A binder for this site had to cover two kinds of surface at once: a helix that mixes greasy and polar side chains, and a strand that offers backbone hydrogen bonds amid acidic residues. The target was a DUF2922 domain-containing protein from Youngiibacter, and the binder was a nanobody, numbered sequentially along its chain. All structures were computed, and the effect of each replacement was inferred from a prediction of the interface, not measured.

Target sequence: MNSLSMVFVNKAGRNSTVRIPKVRTDVTELEIQELMNLLITKNVLFEGDQELESIDSAVITRQETMAV

Starting nanobody: QVQLVESGGGLVQAGGSLRLACIASGRTFEINLMAWFRQAPGKEREFVAAILGILGITYYGESVKGRFTISRDNAKNTVYLQMNRLKPEDTAVYFCAAAKKFTRSYYLPERYDFWGQGTQVTVSS

Folding the sequences together gives this model.
């Protein structure tokens, strides 16, 4: 399972993380960038000083559940 | 290392049109935002237009909205500025700029990582 953590800087100058717990294994850096662009542009997740201002980084975390 | 080269500047009569091009080369896959700025003598650089990402969301300065159109050809790594109904007030050096990361402060020159050398546009009355 791949999870995606998208790190933004908000209007207060602080990092704000939006996490998607399950993404495709073949998601590309370009697709992630376009999603982050859209989240900043639409400005629908946060209000006031917590509104997203810019992109900081993104991390895909790969976690495998082992059957025992 | 991204290099930006502008072209298409020149002398044009008021009411006329020009199309500027900005060709990007180098590590262009790192670029998320491209923009045009302009600077008239004795003035600060002014935001003109920007285009964001692959989807091509566009932004315009108020003084050019409705007259200028920014567009991009992704296959050619080229951004265009179509300038219509030109006025003497549009006379300036026009700069292409690029940024790796998008910010809502796209109108501020200091947010841009790479700059072209500029192309002169002169609009005569």
């Amino acid at each position: 399972m791949n999870s995606l953590s998208m790190v933004f800087v908000n209007k207060a100058g602080r990092n704000s993380t939006v996490r998607i717990p399950k993404v495709r294994t073949d998601v590309t850096e370009l697709e992630i960038q376009e999603l982050m662009n859209l989240l900043i542009t639409k400005n629908v997740l946060f209000e006031g000083d917590q509104e997203l201002e810019s992109i900081d980084s993104a991390v895909i975390t790969r976690q495998e559940t082992m059957a025992v | 290392q991204v290099q930006l080269v502008e072209s298409g500047g020149g002398l044009v009569q008021a009411g006329g049109s020009l199309r500027l091009a900005c060709i990007a080369s180098g590590r262009t896959f790192e670029i998320n935002l491209m923009a045009w700025f302009r600077q008239a003598p004795g003035k600060e650089r002014e935001f003109v237009a920007a285009i964001l990402g692959i989807l091509g969301i566009t932004y315009y300065g108020e003084s050019v909205k409705g007259r200028f159109t920014i567009s991009r050809d992704n296959a050619k790594n080229t951004v265009y500025l179509q300038m219509n109904r030109l006025k003497p007030e549009d006379t300036a050096v026009y700069f292409c700029a690029a940024a790796k990361k998008f910010t809502r402060s796209y109108y501020l020159p200091e947010r841009y990582d790479f700059w072209g050398q500029g192309t002169q546009v002169t609009v005569s009355s």

In the starting model, the nanobody's CDR1 and CDR2 loops met the target helix from Leu30 to Thr41. Its CDR3 loop ran along the target strand from Glu53 to Asp56 and also reached target Ile40. Each trial was made from, and compared with, the best design so far, called the working design.

The first trial changed Ile31 to His, and the binder was predicted to attach less firmly. Ile31, in CDR1, had only grazed target Gln33, and the variant could not be placed reliably on the target. So light a contact did not explain the loss, and Ile31 stayed.

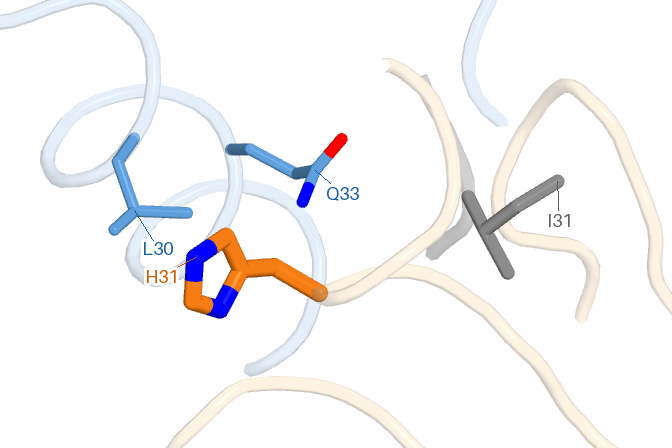
Ile31 to His, overlaid on the earlier pose near target Leu30 and Gln33, with the old side chain gray, the new one orange and target residues blue. Dashes in these pictures mark polar contacts in a single prediction; the text follows the consensus of the predictions, so the two can differ.

Edited by Leu55 to Lys in CDR2, the nanobody was expected to bind much more strongly. Leu55 had made a backbone hydrogen bond to target Glu34. Lysine only brushed that residue in this model, while binder Phe102 gained packing against target Thr41. A positive charge may have suited the acidic neighbourhood better than leucine, although no salt bridge appeared. Lys55 entered the working design.

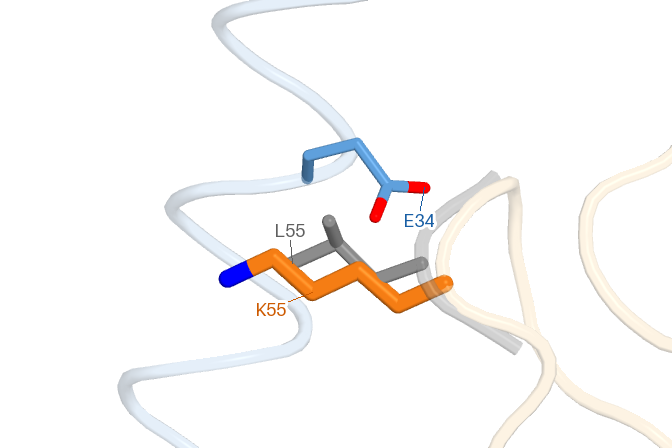
Leu55 to Lys beside target Glu34.

Changing Lys100 to Ser and Phe102 to Trp, both in CDR3, made the modelled binder stick far less tightly. Lys100 had merely skimmed target Gln33, but Phe102 had rested on target Asn37, Ile40 and Thr41 while pairing its backbone with target Ile55. No dependable pose emerged. The larger ring may have fitted poorly between helix and strand, but the two effects could not be separated. Both replacements were dropped.

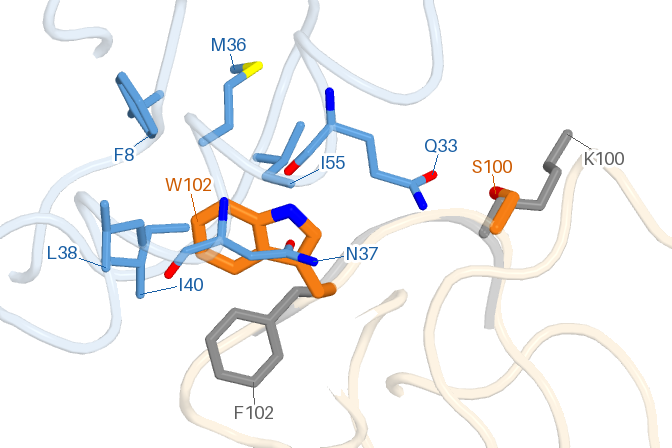
Phe102 to Trp and Lys100 to Ser, overlaid on the earlier pose with target Gln33, Asn37, Ile40 and Ile55.

Predictions for Thr103 to Arg with Arg104 to Lys suggested poorer binding. Arg103 still lay against target Ser54 but lacked threonine's hydrogen bond to target Glu53. Lys104 kept its packing on target Ile40 and Glu53 and its backbone pairing with Glu53, but lost arginine's hydrogen bond to the Ile40 backbone. Binder Lys101 and Phe102 also lost packing on target Ile55 and Asn37, respectively. Either replacement could have been responsible, and the pair was set aside.

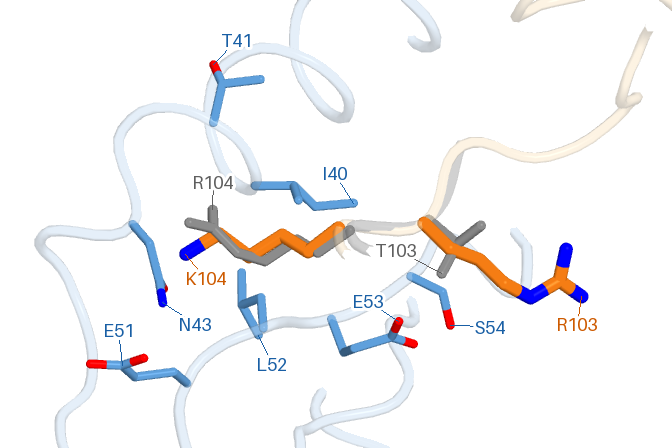
Thr103 to Arg and Arg104 to Lys near target Ile40, Glu53 and Ser54.

The next trial, Leu52 to Asn with Tyr59 to Phe, strongly reduced predicted affinity. In CDR2, Leu52 had packed against target Asn37, and Tyr59 had lightly touched target Thr41. The variant's position was uncertain. Losing leucine's nonpolar surface or tyrosine's hydroxyl might have loosened the hold on the helix, and neither replacement was kept.

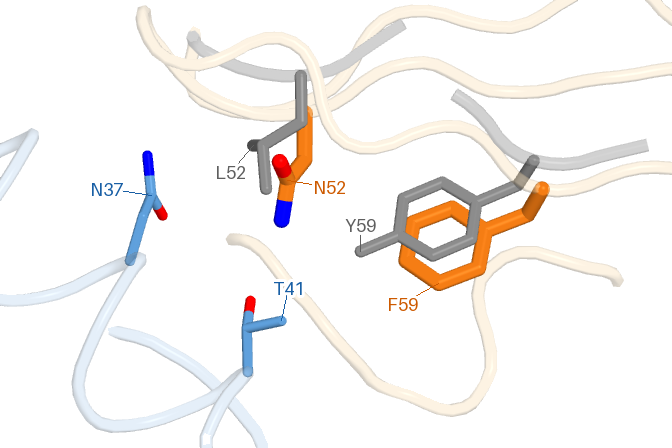
Leu52 to Asn and Tyr59 to Phe with target Asn37 and Thr41.

Thr103 to Ile was computed to be highly detrimental to binding. Threonine had hydrogen-bonded to target Glu53 and packed on target Ser54, whereas the variant found no convincing pose. Isoleucine branches as threonine does but has no hydroxyl, so this lone replacement suggested that the bond to Glu53 mattered. Arg103 had lacked it too. Thr103 remained.

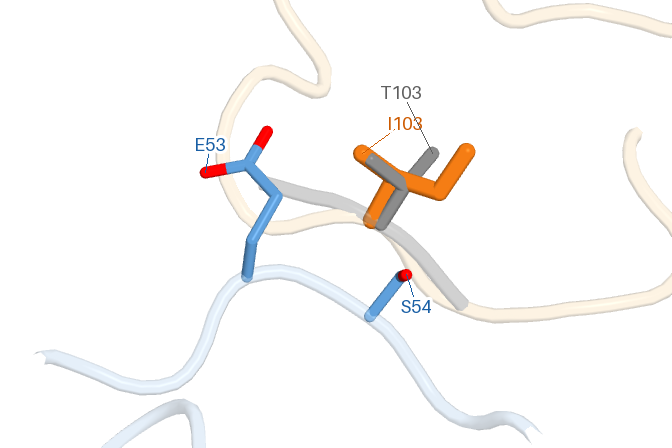
Thr103 to Ile beside target Glu53 and Ser54.

Carrying Met34 to Thr and Arg104 to Lys, the binder was predicted to attach more firmly. Position 34, in CDR1, made no lasting target contact with either side chain. Lys104 again preserved the packing and backbone pairing while giving up the hydrogen bond to target Ile40, and binder Ile57 gained packing on target Thr41. Neither replacement could claim the gain alone, and both joined the working design. Since Lys104 was tolerated here, Arg103 became the likelier cause of the earlier pair's decline.

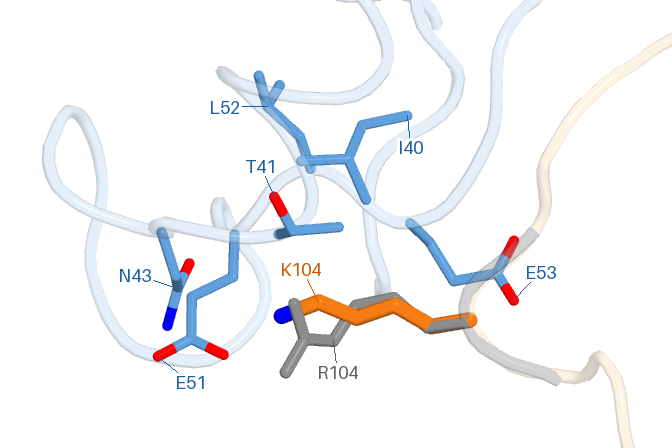
Arg104 to Lys near target Ile40, Asn43 and Glu53.

With Lys100 changed to Arg, the nanobody was expected to bind about as strongly as before. Both side chains only skimmed target Gln33, consistent with a peripheral position that accepted either positive group. The working design kept lysine.

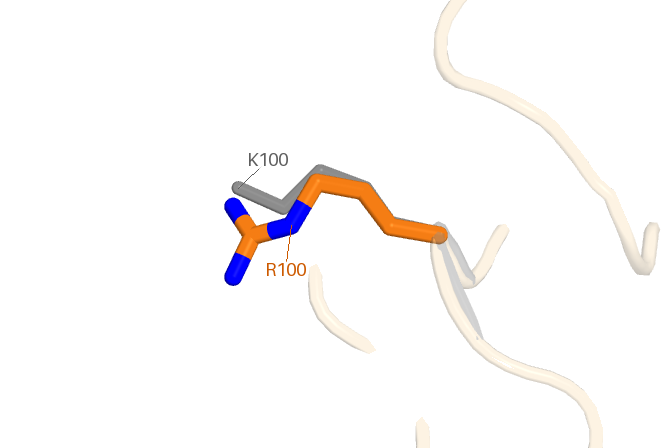
Lys100 to Arg, with no target residue near enough to draw.

Ala99 to Leu made the modelled binder stick more tightly. Neither residue at this CDR3 position touched the target consistently, and binder Phe102 actually lost its packing on target Asn37, so the contacts did not account for the gain. Leucine may have supported the loop from within the nanobody. It was carried forward.

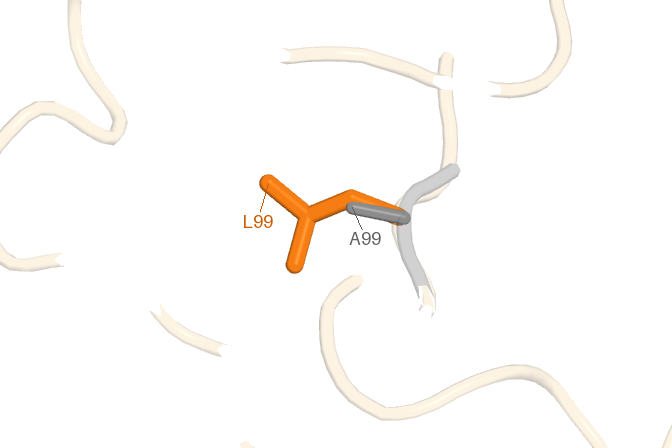
Ala99 to Leu, with no target residue near enough to draw.

Modelling Ile54 to Pro pointed to poorer binding. In CDR2, Ile54 had packed on target Leu30 and Glu34 and made a backbone hydrogen bond to Glu34. Proline, which has no backbone NH to donate, retained only the Glu34 packing. Binder Lys55 now leaned on Glu34 but lost the backbone bond it made there in the working design, and binder Asn32 lost its hydrogen bond to target Gln33. The loop probably needed both isoleucine's reach and its free NH, and Ile54 stayed.

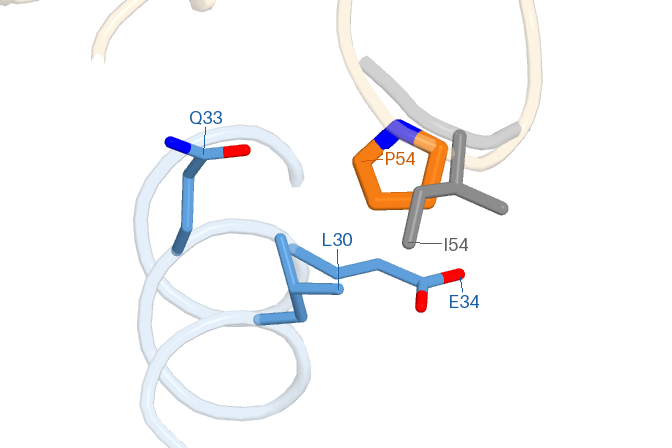
Ile54 to Pro near target Leu30, Gln33 and Glu34.

Ser105 to Thr was roughly neutral for predicted affinity. Serine had hydrogen-bonded to target Glu53 through both backbone and side chain, whereas threonine scarcely reached it. These bonds at the edge of the CDR3 contact apparently contributed little, a reminder that hydrogen bonds to the same residue can differ in worth. Ser105 was retained.

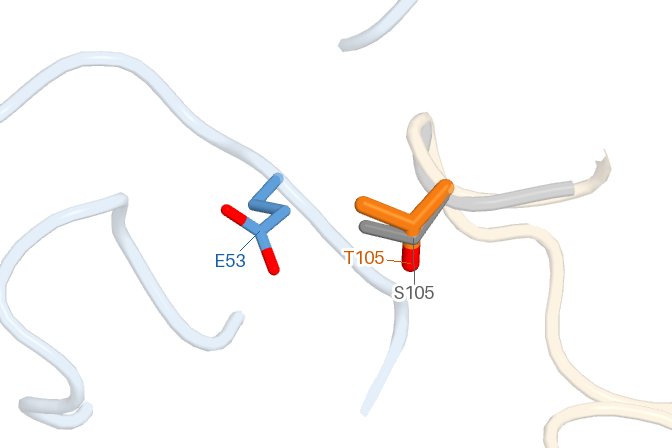
Ser105 to Thr beside target Glu53.

Gly53 to Arg with Phe102 to Leu was computed to be very damaging to binding. Gly53, in CDR2, had just touched target Glu34 and Asn37, while Phe102 had packed on target Ile40, Thr41 and Ile55. No reliable pose remained. Arginine may have crowded the helix, or leucine may have covered the nonpolar patch less well than a flat ring. Both were discarded.

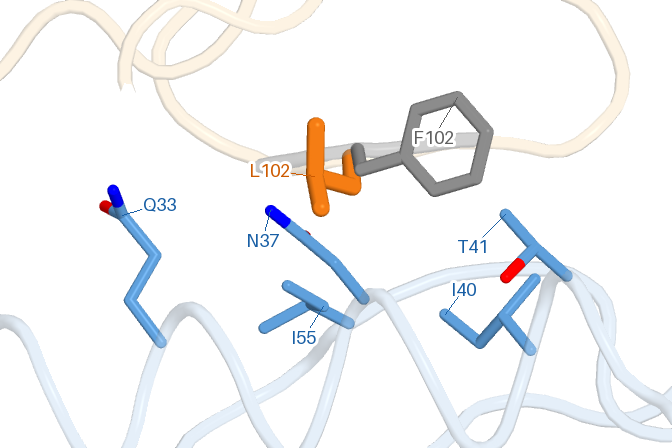
Phe102 to Leu, overlaid on the earlier pose with target Ile40, Thr41 and Ile55.

Carrying Gly53 to Ala alone, the binder was predicted to attach far less firmly. Alanine made no stable target contact, and binder Ile54 and Lys55 both lost their backbone hydrogen bonds to target Glu34. Lys55 gained packing and a salt bridge with Glu34, and Phe102 regained contact with target Asn37, but these did not compensate. Even a methyl group seemed to disturb the loop's approach to the helix, so Gly53 stayed.

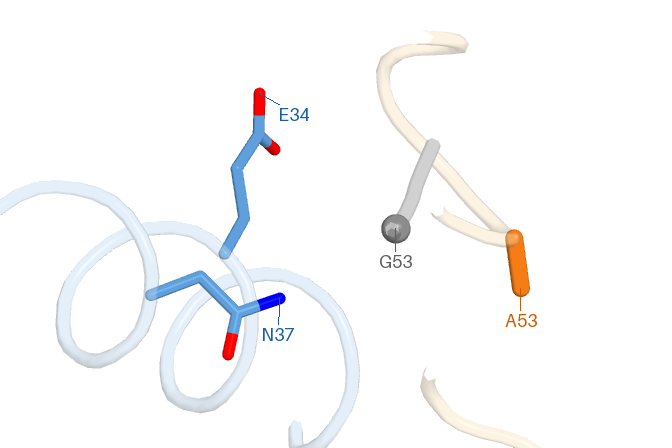
Gly53 to Ala near target Glu34 and Asn37.

When Gly53 was changed to Asn, the nanobody was expected to bind much less strongly. Asparagine formed no persistent contact either. Although binder Lys55 gained packing on target Glu34, Ile54 lost its backbone bond there, Leu52 came off target Asn37, and Asn32 lost its bond to target Gln33. With polar and nonpolar side chains both faring poorly, the likely constraint was space or a backbone shape that favors glycine. The working design was unchanged.

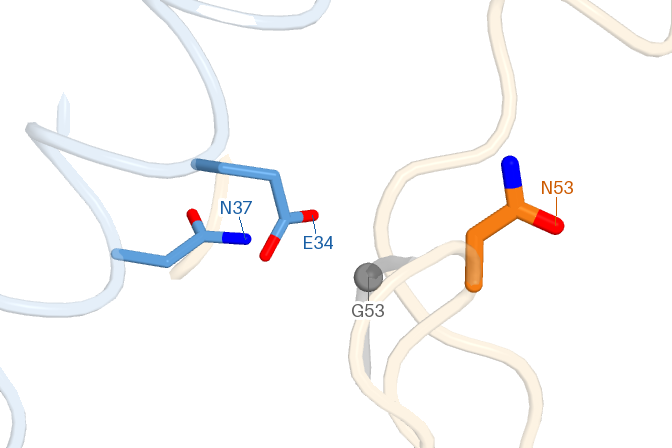
Gly53 to Asn near target Glu34 and Asn37.

Combining Gly53 to Asn with Tyr59 to Gln made the modelled binder stick far less tightly. Both original residues had touched the helix only lightly, Tyr59 at target Thr41, and the variant could not be positioned with confidence. Asn53 had already caused a large loss alone, so this revealed little about Gln59. Neither was adopted.

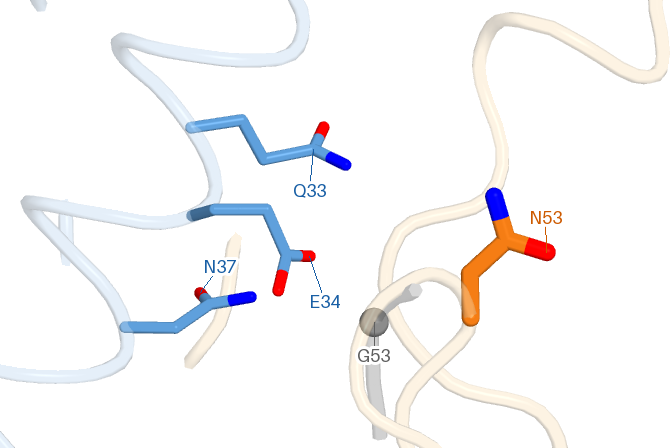
Gly53 to Asn, overlaid on the earlier pose with target Gln33, Glu34 and Asn37.

Predictions for Phe102 to Ser with Thr103 to Asp suggested much poorer binding, and no trustworthy pose was found. Serine removed the ring that had covered target Ile40, Thr41 and Ile55, while aspartate put a negative charge where threonine had bonded to target Glu53. Either could plausibly have disrupted the interface, and both were left out.

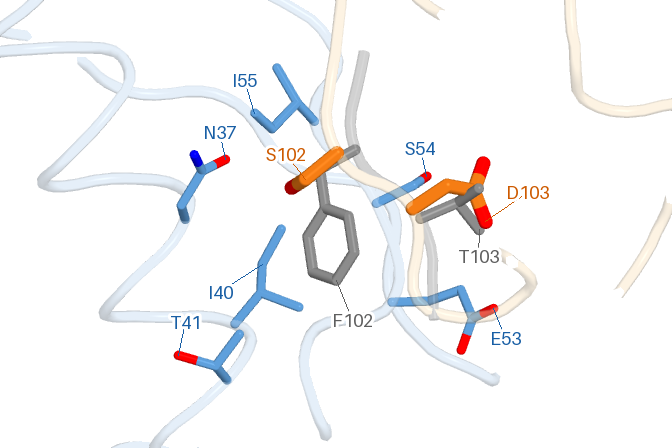
Phe102 to Ser and Thr103 to Asp, overlaid on the earlier pose with target Ile40, Thr41, Glu53, Ser54 and Ile55.

The best design overall carried Met34 to Thr, Leu55 to Lys, Ala99 to Leu and Arg104 to Lys. It had a confidently modelled interface and was predicted to bind far better than the starting nanobody.

Final nanobody: QVQLVESGGGLVQAGGSLRLACIASGRTFEINLTAWFRQAPGKEREFVAAILGIKGITYYGESVKGRFTISRDNAKNTVYLQMNRLKPEDTAVYFCAALKKFTKSYYLPERYDFWGQGTQVTVSS

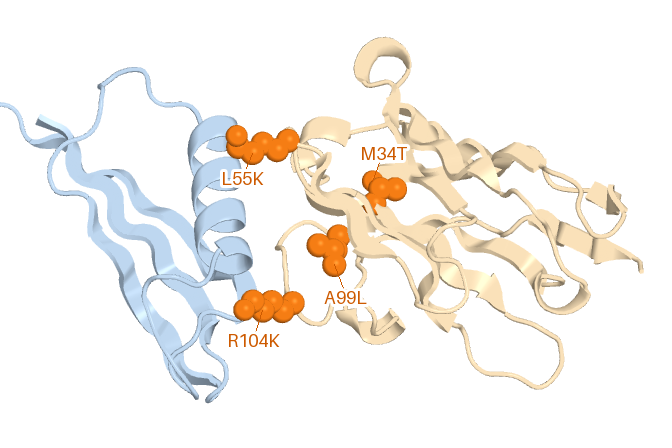
The final complex, with the target pale blue, the binder pale orange and side chains that differ from the start as orange spheres.

Along the target helix, the predictions favored a binder with glycine at 53 and backbone hydrogen bonds from 54 and 55 to target Glu34. They preferred isoleucine at 54, reaching target Leu30, and lysine over leucine at 55. Binder Asn32 supplied polar bonds to target Gln33 and Asn37, while Leu52 and Ile57 supplied nonpolar packing.

Along the target strand, they favored backbone pairing from binder Phe102 and Lys104, with the phenyl ring covering target Ile40, Thr41 and Ile55, although Phe102 was never replaced alone. Position 103 wanted threonine's small hydroxyl-bearing side chain beside target Glu53, and binder Lys101 held target Ile55 and Asp56. Positions 100 and 105 accepted conservative replacements. Away from the contacts, Leu99 was favored, as was Thr34 when paired with Lys104.

The predictions argued against adding a side chain at 53, placing proline at 54 or histidine at 31, and removing the hydroxyl at 103. More tentatively, they discouraged exchanging Phe102 for a larger or smaller residue.